A minibinder on the glucose-subfamily IIA component of a phosphotransferase system

The surface this binder covered combined hydrophobic side chains from a short helix, several strands and their neighbouring loops with histidines and acidic residues. It belonged to the glucose-subfamily IIA component of a Bacillota phosphotransferase system, possibly a single domain of that protein. Every statement about binding here came from a computed assessment of a predicted structure, and nothing was measured.

The target sequence was: MEKIKTFLAPIKGKLLDISCVPDEVFADRVMGDGFALDILGGEVIAPMDGVVTAVFPGGHAVCLQADCGVQVLIHIGLETHTIKHLYKTKVEQGQHVKAGDLLVVADYKKLRKKAKSPITPIVFLNQEKIELLKENEMVEAGDTGIIRITVQDA

The starting binder, a helical protein of 68 residues, was: MNMEEFNEKTKGLSTEEKMSALQDQLEYLYEQEVTLSVIGKYLKDFSKEEKRQAFKRVIEFYQNAGKQ

Backbone model:
């Protein structure tokens, strides 16, 4: 029996299967399994306790190595690199965070207006398997019980 | 180099040559703040397995670059 790991919804939005992401790299699980959020807010929180292992330039994505061994990438919107002043990072690489800590603030209205898509893939980089428990439902940042994570052997 | 130049350079290359070209490109991508979703377009002529390998290198580069 795989241990259920606590995972907070990182952003307010509609929970979607990752195959719904309009970007084939994410939809085809090139980097791993995951899910997506069609976001309705710009506050991005840490879904788990862990260490920030990367803050991508401009703040569009953050990698978190959770204390429990899960590694997650949150990629905020699609094809945003030409949009100025979209993200304000609240953490730096190497910083330890607790679930619920603010990671990034995105201007989600600008993102929805100007990005290819506001859909935000959340990808698990250590070959974790993801089951959606609230597919097509609205979630608030901090909601629990949205997914089940199964850790695979190396 | 920009996306069009990189696509032309890597078209038809072996996996090893594509990874070498990507490695040489990483600093540019980092400096230009190219997002991961756009990096996928740089790799349009990479196979799915080559894309997997490429994104692993991209992520590792960004994790190490932040350490200075």
């Amino acid at each position: 029996m795989e241990k259920i790991k606590t995972f907070l919804a990182p952003i307010k939005g509609k929970l979607l299967d990752i195959s719904c992401v309009p970007d084939e790299v994410f939809a085809d699980r090139v980097m791993g399994d995951g899910f997506a959020l069609d976001i309705l807010g710009g506050e991005v929180i840490a879904p788990m306790d862990g260490v920030v292992t990367a803050v991508f330039p401009g703040g569009h994505a953050v990698c978190l190595q959770a204390d429990c061994g899960v590694q997650v990438l949150i990629h905020i919107g699609l094809e945003t690199h030409t949009i100025k002043h979209l993200y304000k990072t609240k953490v730096e690489q190497g910083q330890h965070v607790k679930a619920g800590d603010l990671l990034v603030v995105a201007d989600y209205k600008k993102l929805r207006k100007k990005a290819k898509s506001p859909i935000t893939p959340i990808v698990f980089l250590n070959q974790e398997k993801i089951e959606l428990l609230k597919e097509n439902e609205m979630v608030e940042a901090g909601d629990t019980g949205i997914i089940r994570i199964t850790v695979q052997d190396a | 180099m920009n996306m069009e130049e990189f696509n032309e350079k890597t078209k038809g290359l072996s996996t090893e040559e594509k990874m070498s070209a990507l490695q040489d490109q990483l600093e540019y991508l980092y400096e230009q703040e190219v997002t991961l979703s756009v990096i996928g377009k740089y790799l349009k002529d990479f196979s799915k397995e080559e894309k997997r390998q490429a994104f692993k290198r991209v992520i590792e580069f960004y994790q190490n670059a932040g350490k200075q």

The binder's third helix and the loop before it lay against target F56, H60, L73, H75 and the loop from L78 to H81. Its fourth helix ran from target E24 and D28, past V25, V30 and M31, to Q93. All mutations were in the binder, and each mutant was built on and compared with the best design so far, which I will call the template.

The first mutant, R52K with F55H, had far lower predicted affinity than the template. Lysine still touched target V30, and histidine lay on target V25 and M31 as phenylalanine had, though binder K48 stopped packing on target D28. A smaller, more polar ring may have suited those greasy neighbours poorly, but the two mutations were not separated.

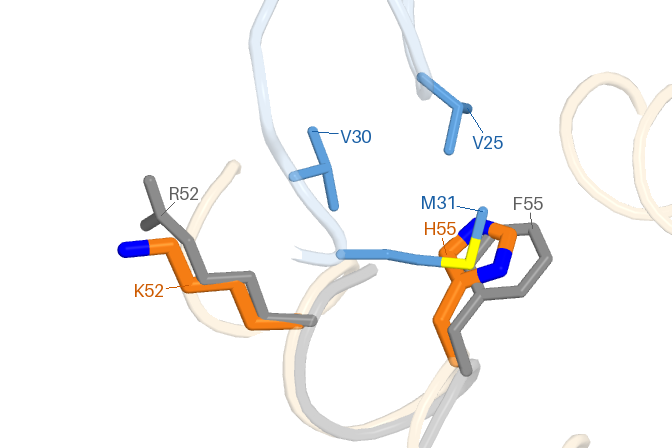
F55H and R52K are shown with target V25, V30 and M31, with old side chains in gray, new ones in orange and target residues in blue. Throughout, dashed lines are the polar contacts of just the one model drawn; the text counts only contacts that most of the models share.

With E33N and K48Y, predicted binding improved on the template. Asparagine rested on target P57 just as glutamate had. Tyrosine kept the lysine's packing on target D28 and its hydrogen bond to that residue's backbone, and also reached target V30. A broad ring with a polar tip plausibly suited this mixed spot, although either mutation could have contributed. The pair became part of the template.

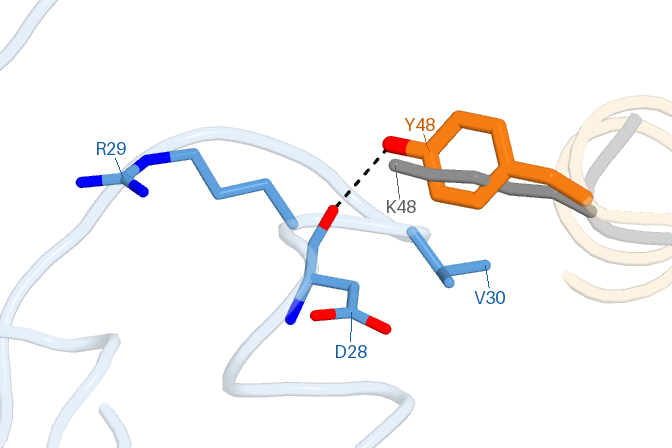
K48Y is shown with target D28, R29 and V30.

L36Y with F55M was a predicted regression from the template. Tyrosine kept the leucine's contacts with target F56, L73, H75 and H60, and added F26. Methionine held only target M31, giving up V25 and V30. The cost could have come from lost coverage at position 55, crowding at position 36, or both.

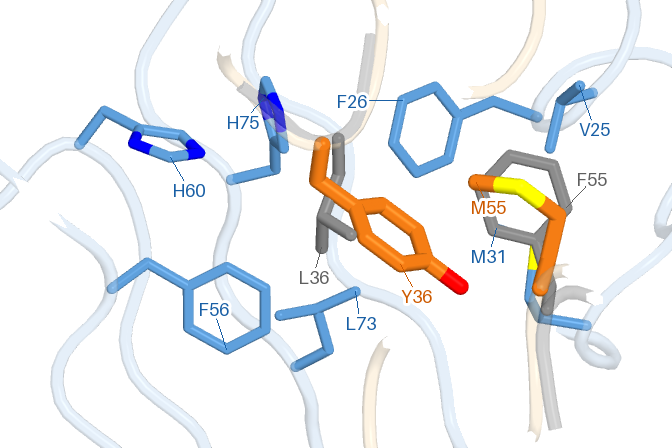
L36Y and F55M are shown with target V25, F26, M31, F56, H60, L73 and H75.

For Y48W with K51R, computed affinity was lower than the template's. Tryptophan kept the hydrogen bond to the target D28 backbone and the contact with V30, but no longer packed on D28. Arginine leaned on target V30 instead of forming the lysine's salt bridge with E24. Binder R52 also lost target V30, and binder Q63 its hydrogen bond to target Q71. The bulkier pair seemed to have disturbed the arrangement around V30.

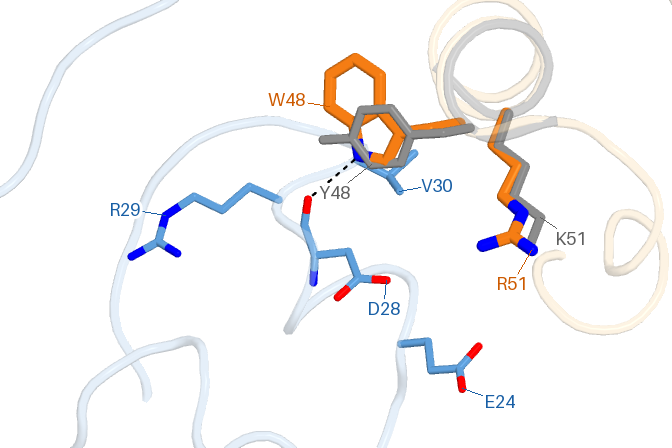
Y48W and K51R are shown with target E24, D28, R29 and V30.

When L36V was combined with I59A, modelled binding deteriorated sharply. Valine touched target M31 but lost L73, while alanine made no lasting contact where isoleucine had covered target M31 and L125. Binder Q63 lost its hydrogen bonds to target T53 and Q71 as well. Shortening both side chains probably left the hydrophobic centre underfilled.

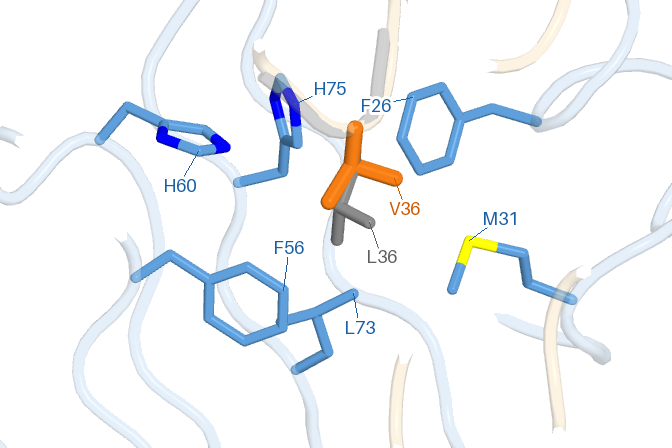
L36V is shown with target F26, M31, F56, H60, L73 and H75.

L36S with I59G came out as a large predicted step back from the template. The binder could not be placed reliably on the target, so there were no new contacts to interpret. Serine and glycine offered little to replace the hydrocarbon that had covered target F56, L73, M31 and L125, and glycine may also have weakened the fourth helix.

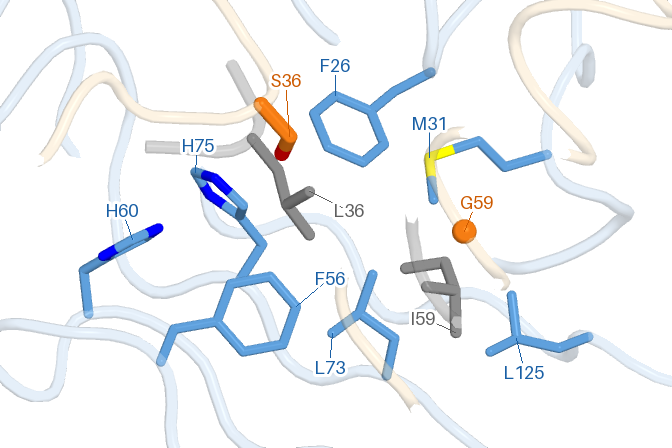
L36S and I59G are shown with target F26, M31, F56, H60, L73, H75 and L125.

The single mutant F55L had lower predicted affinity than the template. Leucine touched the same target residues as phenylalanine, namely V25, V30 and M31, so the contacts did not explain the loss. My inference was that a wide, flat ring covered this patch better than a smaller, branched side chain.

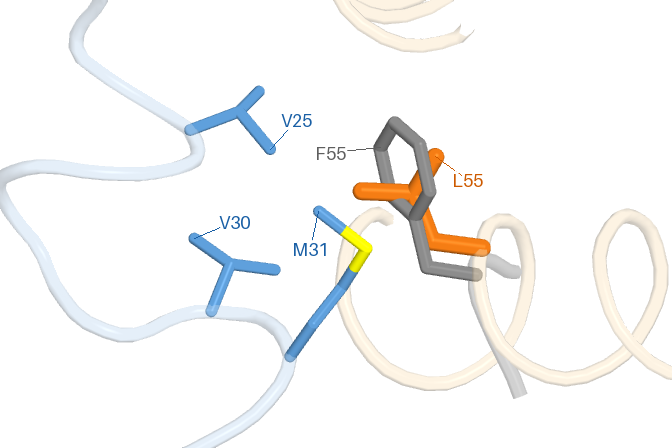
F55L is shown with target V25, V30 and M31.

With S37D alone, computed binding improved. Like serine, aspartate packed on target L78, made a hydrogen bond through its own backbone to H75, and made another to the backbone of E79. It added packing on target H75 and E79. A short carboxylate is a good acceptor for backbone amides, and this snug fit apparently outweighed the nearby negative charge of target D23. D37 was carried forward.

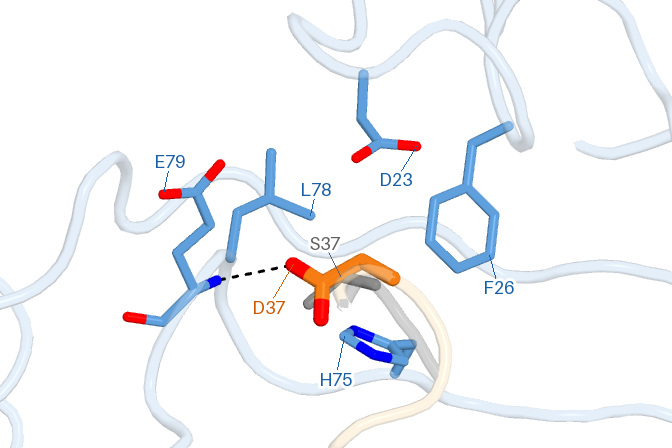
S37D is shown with target D23, F26, H75, L78 and E79.

N33G with R52K brought essentially no predicted change from the template, which stayed in place. Glycine only grazed target P57 and H81, whereas asparagine had rested on P57, and lysine preserved the contact with target V30. That R52K was tolerated here made F55H the likelier cause of the first mutant's loss.

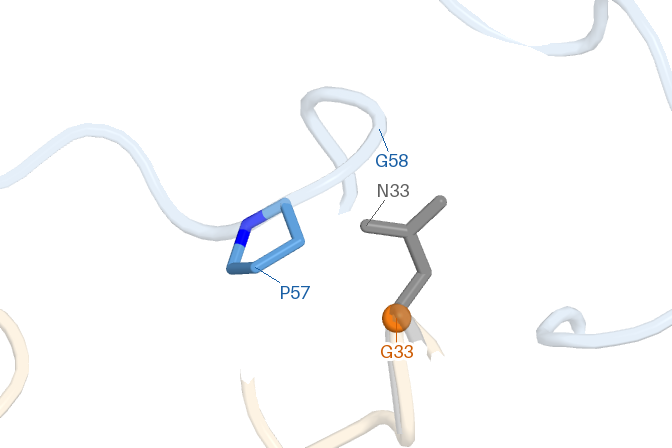
N33G is shown with target P57 and G58.

For D37Q, predicted affinity was far below the template's. Glutamine removed the close approach of like charges and hydrogen-bonded to target D23 and E79. However, it lost both the packing and the backbone hydrogen bond with target H75, and binder V38 and K41 stopped packing on target E79. The longer side chain probably shifted the start of the third helix, at a cost its new hydrogen bonds could not repay.

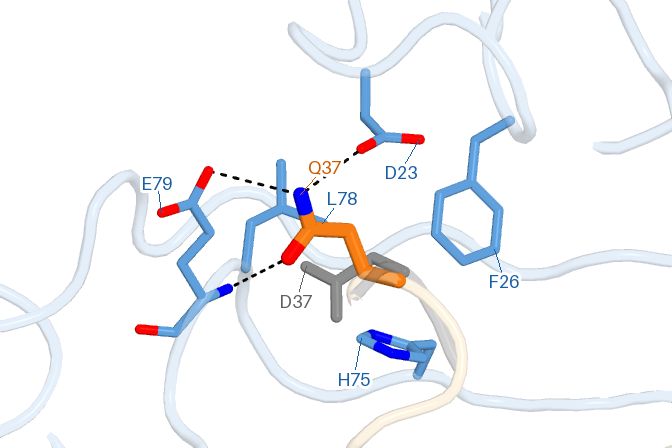
D37Q is shown with target D23, F26, H75, L78 and E79.

With Y30I, modelled binding remained about level with the template, and the mutation was not kept. Tyrosine had packed on target P57, while isoleucine found no stable partner, and binder V38 slipped off target E79. Neither contact appeared to carry much weight.

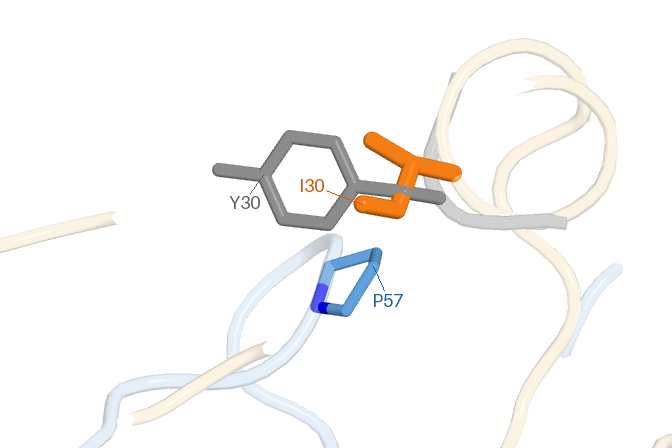
Y30I is shown with target P57.

N33Q with K67R made no appreciable predicted difference, so the template was retained. Glutamine lay on target P57 as asparagine had, and arginine, like lysine, merely brushed target Q93. Binder V38 again lost target E79. These looked like conservative exchanges at the rim of the interface.

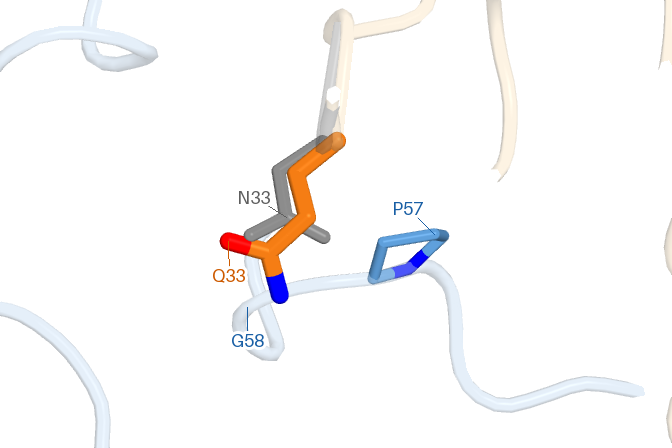
N33Q is shown with target P57 and G58.

The mutant carrying Y30V and K41M had similar computed affinity and did not replace the template. Valine lost target P57, and binder V38 lost target E79. Methionine still packed on E79, giving up the lysine's salt bridge but also its closeness to the positive target K116. Those effects may have cancelled, or the salt bridge may have been worth little.

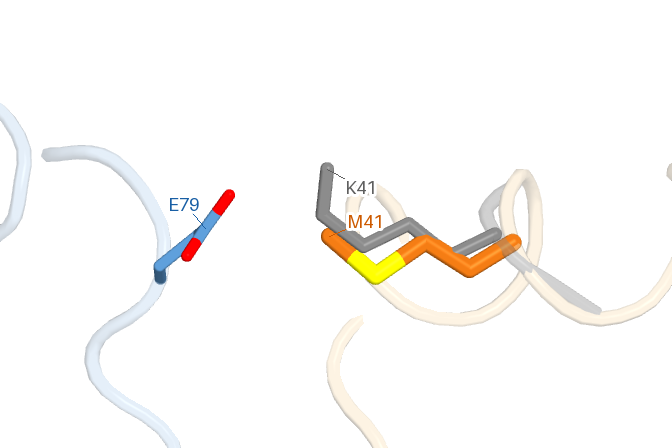
K41M is shown with target E79.

With F55Y and A65L, predicted binding improved. In this template the phenylalanine touched target V25 and M31, and tyrosine covered V30 as well. Leucine just reached target Q93, where alanine had made no persistent contact. Wider aromatic coverage was a plausible explanation, though leucine's share was not isolated. Both mutations entered the template.

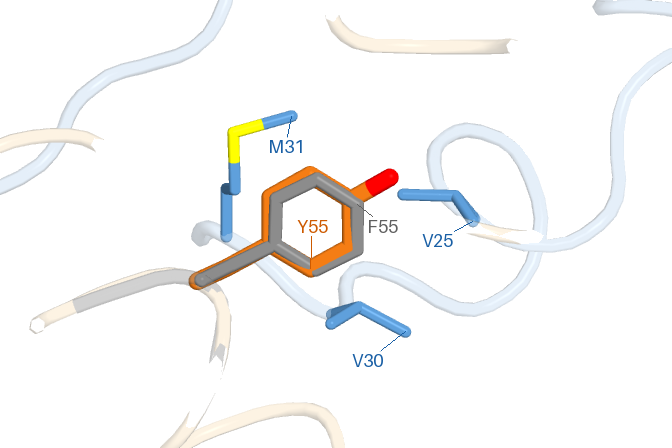
F55Y is shown with target V25, V30 and M31.

L36F with G40S was a large predicted regression. Phenylalanine kept the leucine's contacts and added target M31, serine skimmed target V25 as glycine had, and binder R52 gained a hydrogen bond to the target V30 backbone. The contacts therefore gave no reason for the fall. Extra bulk at either position might have strained a close fit.

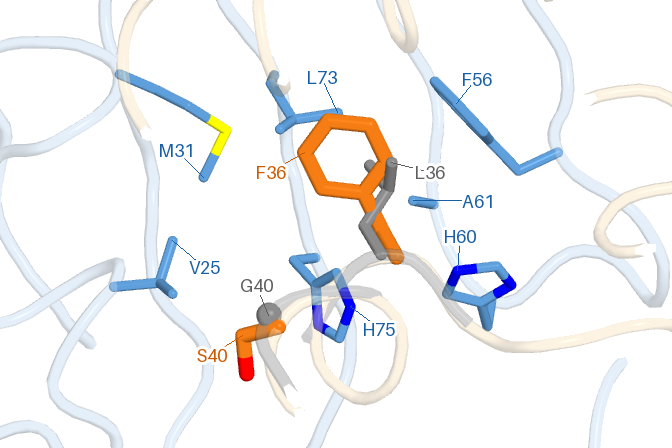
L36F and G40S are shown with target V25, M31, F56, H60, A61, L73 and H75.

For Y55A, predicted affinity was lower than the template's. Alanine lost target V25 and scarcely reached V30 and M31, all of which tyrosine had covered. Binder K41 gained a salt bridge to target D23 and binder K51 touched target V30, while binder V38 lost target E79. The gains apparently could not make up for the missing ring.

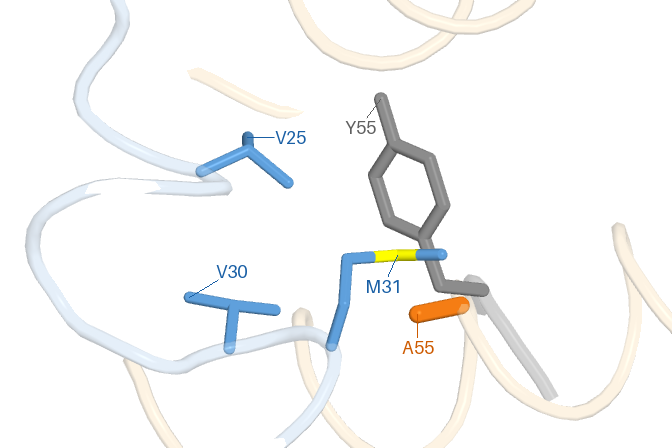
Y55A is shown with target V25, V30 and M31.

The best design overall carried E33N, S37D, K48Y, F55Y and A65L. It was predicted to bind far better than the starting binder, with a confidently modelled interface.

Its sequence was: MNMEEFNEKTKGLSTEEKMSALQDQLEYLYEQNVTLDVIGKYLKDFSYEEKRQAYKRVIEFYQNLGKQ

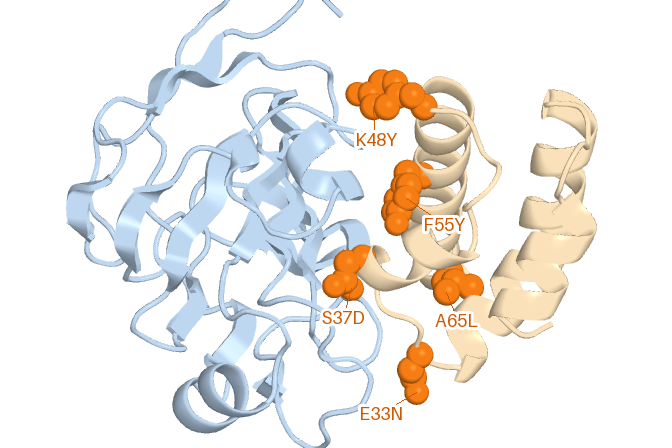
The whole final complex is shown with the target in pale blue, the binder in pale orange and side chains that differ from the start as orange spheres.

What, then, did this target want? The predictions favored leucine at binder position 36, against target F56, L73 and H75. Smaller and larger replacements all fared worse, though always alongside another mutation. Shrinking binder I59 together with L36 was especially costly, even though I59 had no steady contact in the final model. At position 37 they favored a short aspartate beside target H75 and the E79 backbone, over serine and well over glutamine. At position 55 they favored tyrosine or phenylalanine across target V25, V30 and M31, and the best design also placed Y48 against target D28 and V30.

Around that core, binder K51 paired with target E24, Y62 packed on target F56 and P57, and Q63 hydrogen-bonded to target T53 and Q71. Binder positions 30, 33, 41, 52 and 67 tolerated substitution in at least one mutant each. The predictions argued against hollowing out the hydrophobic centre, removing the ring at 55, lengthening residue 37, or adding bulk at 36 and 40 or at 48 and 51 together.